# Design review: a minibinder for a Marinitoga helix-turn-helix protein

The target is a helix-turn-helix protein from Marinitoga, possibly a single domain of it.

Target sequence: MNKNMGNDIIREIKEGKFEKFELKSESLEEELENIIIDLVSELTLMRMEQGVSQKELAEKIGTKQTAISRLENASSNPSLKFLLKIIKALGGEMKITPHGKYTYTIPENYRETFEKIAKSEGKTIQEKIDALISMEIMNFSYKKIKVEFKNFNGKSSRNKKSKNNENALTAA

Starting binder: GPTSKEIRIAAQTIQKINEHKEILKNKGISGQTLRNSRLLILILEKALAKGVLTDKKYFEFAEAFI

This is the structural model for those sequences.
Amino acid sequence: MNKNMGNDIIREIKEGKFEKFELKSESLEEELENIIIDLVSELTLMRMEQGVSQKELAEKIGTKQTAISRLENASSNPSLKFLLKIIKALGGEMKITPHGKYTYTIPENYRETFEKIAKSEGKTIQEKIDALISMEIMNFSYKKIKVEFKNFNGKSSRNKKSKNNENALTAA
Amino acid sequence: GPTSKEIRIAAQTIQKINEHKEILKNKGISGQTLRNSRLLILILEKALAKGVLTDKKYFEFAEAFI
Repeated sequence: MNKNMGNDIIREIKEGKFEKFELKSESLEEELENIIIDLVSELTLMRMEQGVSQKELAEKIGTKQTAISRLENASSNPSLKFLLKIIKALGGEMKITPHGKYTYTIPENYRETFEKIAKSEGKTIQEKIDALISMEIMNFSYKKIKVEFKNFNGKSSRNKKSKNNENALTAA
Repeated sequence: GPTSKEIRIAAQTIQKINEHKEILKNKGISGQTLRNSRLLILILEKALAKGVLTDKKYFEFAEAFI
């Protein structure tokens, strides 16, 4: 491997710029399988990160190693209870959002820095996100009000920078 | 910057991901073989995104699905 090419690869990985594999579905059965595969891949990685064997995890939750193996091969349809036992044993949390729309998981490479920013403002992550969204909405609304007020006064803008404002009007 | 070992592991991981992405283009693959390739890709991509692939142990674990 060329040393310079290898450095570019590592940088792109850390910046989250590599192409990610997408699971696609055309049926309910495919969608269910994709959910299980995605969930199981994350649980497997969490277990490996902690240095916990399948046997150790099984012992921790009172089951057989073969049950963990079948789960991690995505060859079973686990009960929600079984999943919760595993998630809790690995120190995780599961929240189900049936509405599903407008959910976002902060990428790992941003998470630490964003947490520090929120803490420096005396905010939880959720409070910081809410503030950012609210600010963006208010800025959008302010731009519309400012342009409408200018047009109401009946004078055209002579500002050479009004081209940028015109683009903002058309983007709404 | 990254060590030569870290660079080699990242390259091997990407190569393995791409090999299985190519396998998935084969319409003759189904069942557990299909699931194994999808699992391998997702586990390795998640590990790359978290920066945890500095240990060849993840390769050996992932290859066990093959």

Every structure and binding outcome here is a computed prediction, not a measurement.

## Helix 2 and the binder's N-terminus

K50→H is predicted to weaken binding. In the starting design, this helix 2 lysine lies against target L45 and E108 and forms a salt bridge with E49. The variant cannot be placed reliably, but a shorter, mostly uncharged histidine probably suits this acidic patch less well. K50 stays.

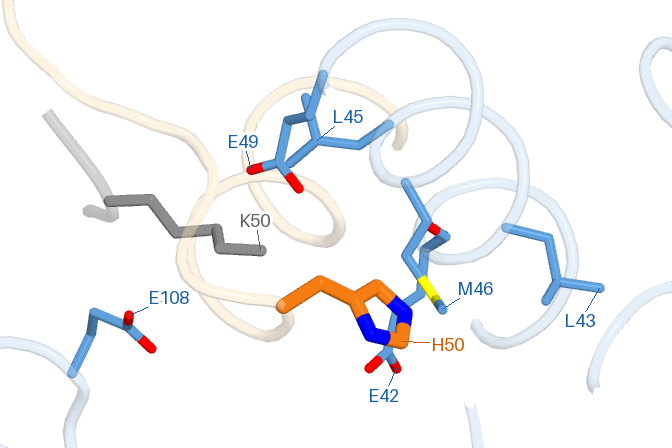
K50→H laid onto the earlier pose near target E42, L45, E49 and E108, with the old side chain gray, the new one orange and target residues blue. Dashes in these pictures mark polar contacts in a single prediction; the description keeps to bonds found in a majority of the models.

The variant with P2→F and L34→R is a far better predicted binder than the start. In the N-terminal loop, proline touches only target I10, whereas phenylalanine also reaches K14. On helix 2, arginine replaces a leucine with no steady partner and pairs with target E33. Extra burial and charge pairing may both contribute, and both mutations carry forward.

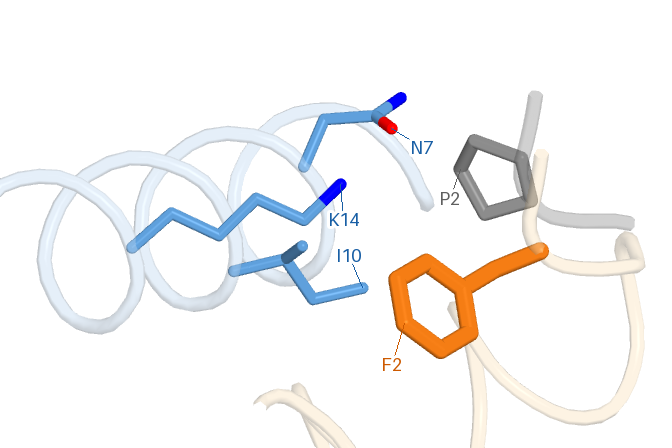
P2→F beside target N7, I10 and K14.

With K46→R, L48→D and V52→L, all on helix 2, the modelled grip loosens. R46 keeps the salt bridge to target D38 and adds others to E42 and E108. However, D48 loses leucine's contact with target I13, and L52 leaves target I10, I13 and K14 for E49 as the binder shifts. Binder F2 loses its contacts too. The added salt bridges apparently cannot repay the lost nonpolar packing, and the variant is dropped.

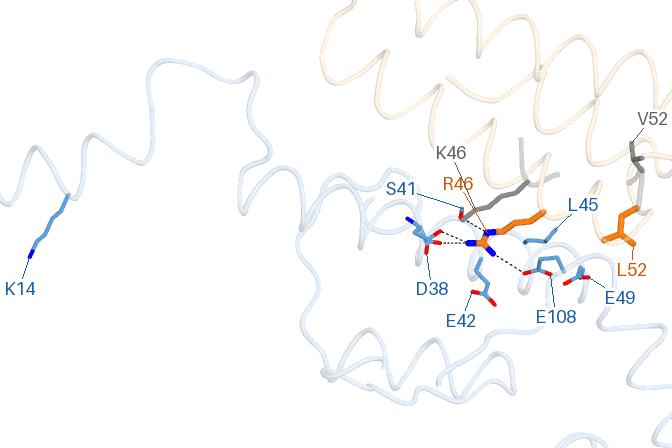
K46→R and V52→L with target K14, D38, E42, E49 and E108.

The verdict on S4→D is that it stabilizes the predicted complex. Serine, at the start of helix 1, only grazes target K3, while aspartate rests against it and forms a salt bridge, the likely source of the gain. D4 joins the best design so far.

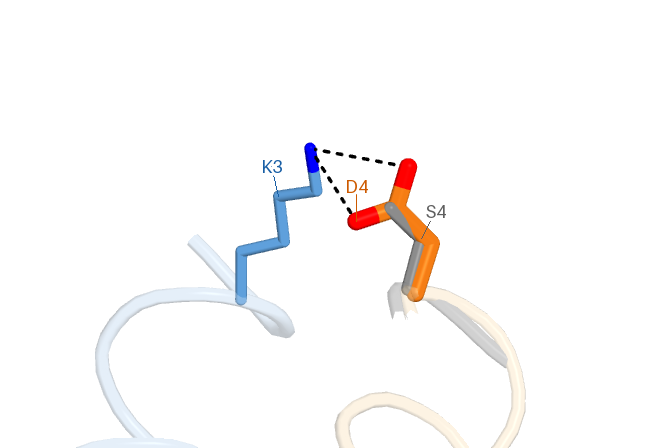
S4→D beside target K3.

## Along helix 2

R34→E with I43→L seems to hurt predicted binding badly. Glutamate replaces the salt bridge to target E33 with a nearby like charge, and residue 43 moves from target S41 to L45. Repulsion is a plausible cause, though the two effects are not separated. Neither mutation is kept.

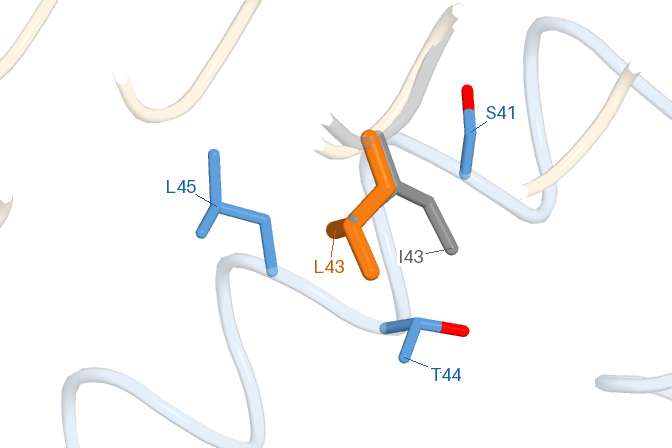
I43→L near target S41, T44 and L45.

R34→K alone greatly weakens predicted binding. Lysine keeps the charge but makes no lasting contact with target E33, and some helix 1 packing on target N2 and K3 also goes. Arginine's longer reach and forked hydrogen-bonding group appear to matter, so R34 stays.

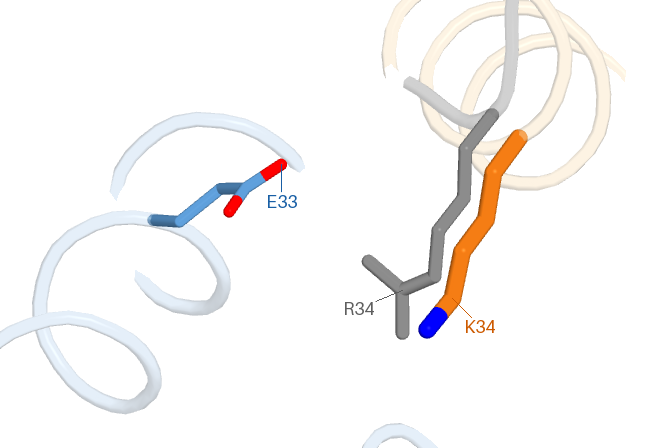
R34→K beside target E33.

The variant with I41→V and L48→V is expected to bind far worse than the best design so far. Residue 41 still touches target F21, and residue 48 target I13, while helix 1 loses contacts with target N2 and M5. Each valine is one carbon smaller and may fill its nonpolar site less completely. Both larger residues stay.

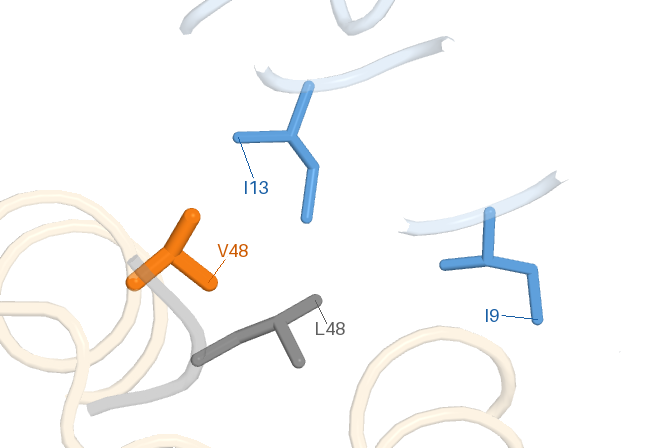
L48→V near target I9 and I13.

With R35→K and A47→E, the computed grip loosens sharply. Beforehand, R35 lies against target E33 and A47 against target L45. The variant has no dependable pose, so its contacts cannot explain the result. Shorter reach at 35 or a charge beside the target's leucine could be responsible. Both are discarded.

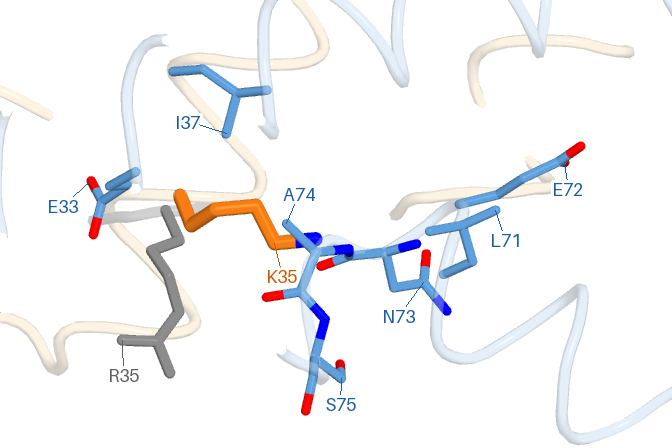
R35→K laid onto the earlier pose near target E33, I37, N73 and A74.

## Helix 1 and the target's central helix

For Q15→E, the predicted verdict is neutral. Either side chain on helix 1 rests against target M5, and the new charge finds no salt-bridge partner. Q15 stays.

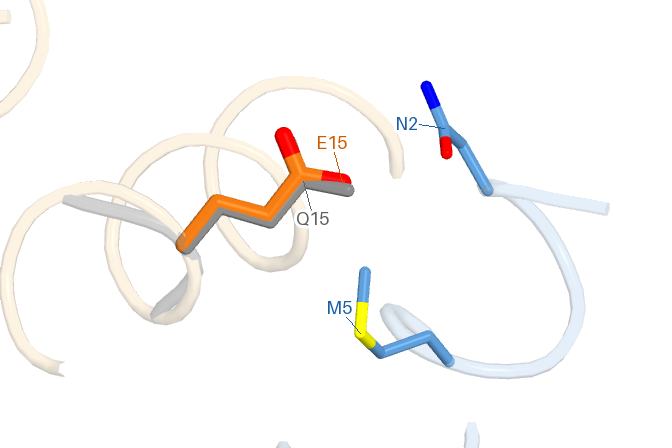
Q15→E near target N2 and M5.

K46→Y looks very damaging to predicted binding. This helix 2 lysine forms salt bridges with target D38 and E42 and hydrogen bonds with S41 and the D38 backbone. Tyrosine merely leans on target L45, and binder K50 loses its own bridge to target E42. Losing this polar network probably explains the drop, and K46 is retained.

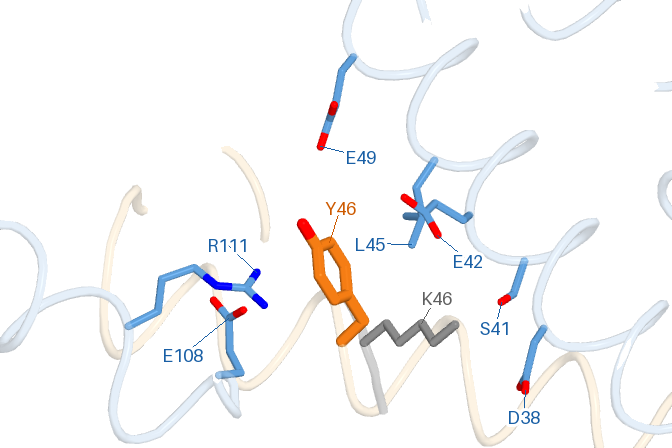
K46→Y among target D38, S41, E42 and L45.

## Helices 2 and 3

Together, R38→K, A49→I and Y58→H improve predicted binding. K38 preserves arginine's links to target E33, N34 and I37, exchanging F21 for L23. Where alanine only brushes target I13, I49 nestles against I13, F18 and K20. On helix 3, H58 keeps tyrosine's contact with target E49 and adds a hydrogen bond. Better filling at binder position 49 is an attractive explanation, but no mutation is isolated. All three carry forward.

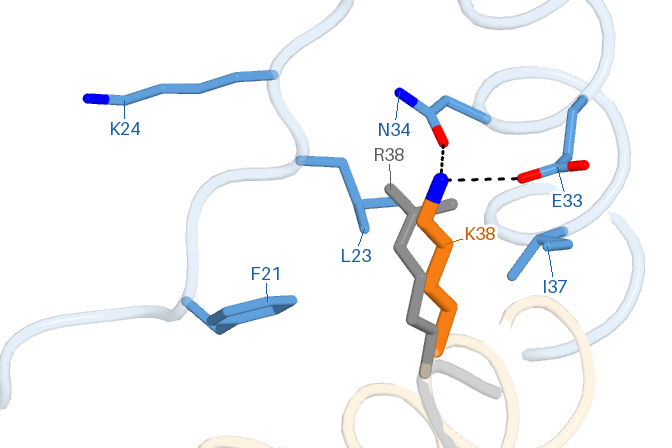
R38→K among target F21, L23, E33, N34 and I37.

The variant with G51→A, F61→Y and F65→I is predicted to bind about as well as the best design so far. Residue 51 has no steady target partner either way. On helix 3, residue 61 still meets target M48 and E49, and residue 65 still meets M48, suggesting a tolerant patch. None is adopted.

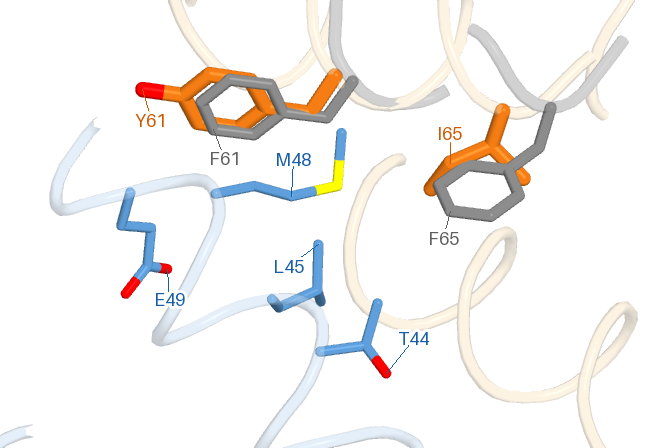
F61→Y and F65→I near target L45, M48 and E49.

With L39→Q and K50→R, the modelled grip hardly changes. Glutamine keeps leucine's packing on target I37, V40 and A74, trading the rest for hydrogen bonds to the L71 and E72 backbone. R50 keeps the bridges to target E42 and E49 and adds E108, but approaches the target's positive R111. Gains and costs may cancel, and L39 and K50 remain.

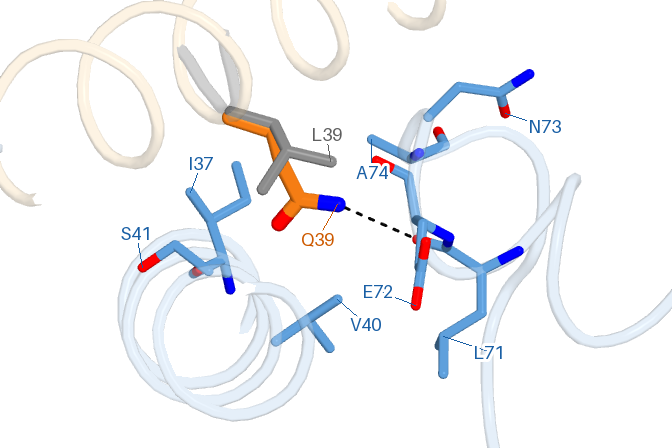
L39→Q among target I37, V40, L71, E72 and A74.

## Around the target's N-terminal helix and loops

A11→E with N36→R is rated neutral for predicted binding. On helix 1, residue 11 keeps target M5 but loses N2. On helix 2, R36 still hydrogen bonds to target N73, though no longer to its backbone. Neither is carried forward.

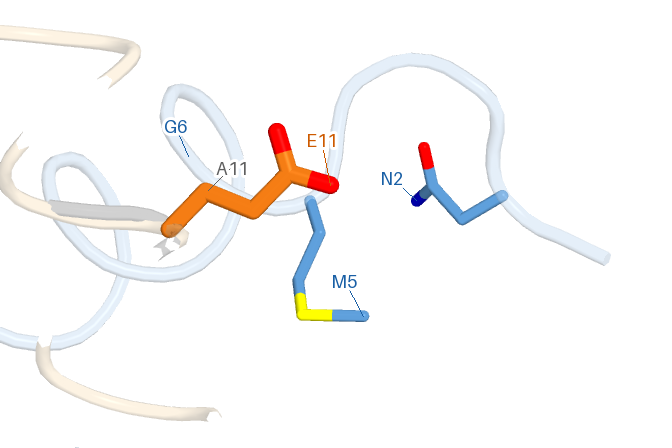
A11→E near target N2, M5 and G6.

I7→N with K38→M appears to hurt predicted binding. Isoleucine sits against target K3, G6 and N7, which the new asparagine only skims. Methionine retains target I37 but gives up L23, the E33 salt bridge and the N34 hydrogen bond. Either set of losses could account for the decline, and the binder keeps I7 and K38.

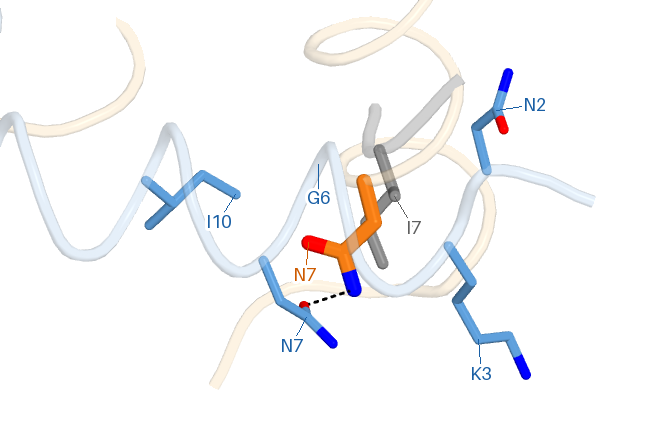
Binder I7→N near target K3, G6, N7 and I10.

Combining N36→R, I49→F and V52→I has essentially no effect on predicted binding. This time R36 loses the hydrogen bonds to target N73. F49 still covers target I13, F18 and K20, and I52 still covers target I10, I13 and K14, so these sites seem to accept more than one nonpolar shape. The variant is not adopted.

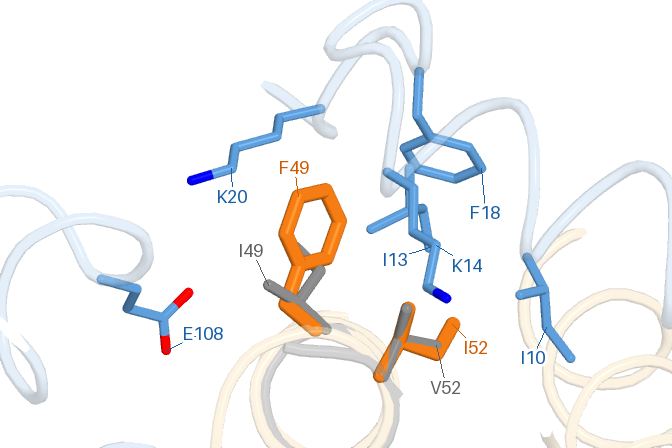
I49→F and V52→I against target I10, I13, K14, F18 and K20.

The variant with I14→V, T54→V and H58→Y is computed to be about as good a binder as the best design so far. V14 retains target I9 and F18, and V54 settles against target E108, which threonine hardly reaches. Y58 still touches target E49 without histidine's hydrogen bond, suggesting that bond is dispensable. None is kept.

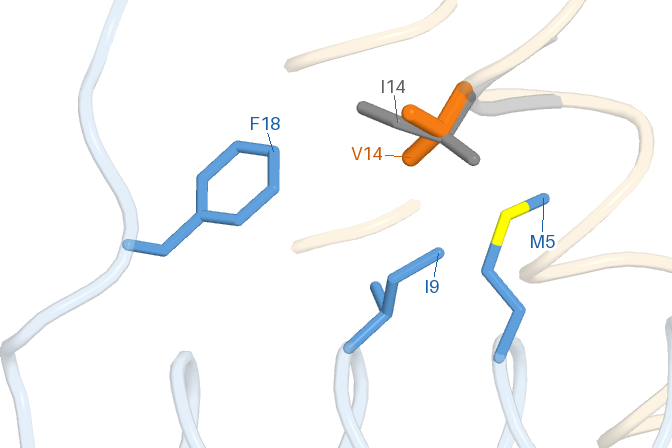
I14→V near target M5, I9 and F18.

## The whole interface

The best design overall carries P2→F, S4→D, L34→R, R38→K, A49→I and Y58→H. It is predicted to bind far better than the start, with a confidently modelled interface.

Final binder: GFTDKEIRIAAQTIQKINEHKEILKNKGISGQTRRNSKLLILILEKALIKGVLTDKKHFEFAEAFI

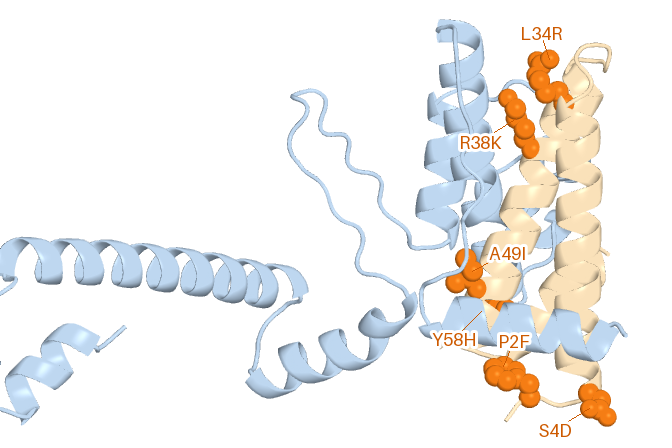
The final complex, with the target pale blue, the binder pale orange and side chains that differ from the start as orange spheres.

The predictions favor positive side chains on helix 2 facing the target's acidic residues. The clearest evidence comes from single mutations: arginine at binder position 34 for target E33, lysine at 46 for target D38, S41 and E42, and lysine at 50 for target E42 and E49, where arginine also seems tolerated. On helix 1, aspartate at 4 complements target K3.

They also favor substantial nonpolar side chains at binder positions 2, 7, 41, 48, 49 and 52, covering the target's N-terminal helix and its F18 to F21 loop, and a basic residue at 38. This evidence is less direct because those mutations come in groups. Binder positions 11, 14, 15, 36, 39, 58, 61 and 65 accept the alternatives tried with little net change.

The predictions argue against lysine at binder position 34, tyrosine at 46 and histidine at 50. Combined variants also caution against acidic residues at 34, 47 or 48, shrinking 41 and 48 together, and giving up nonpolar packing for extra salt bridges.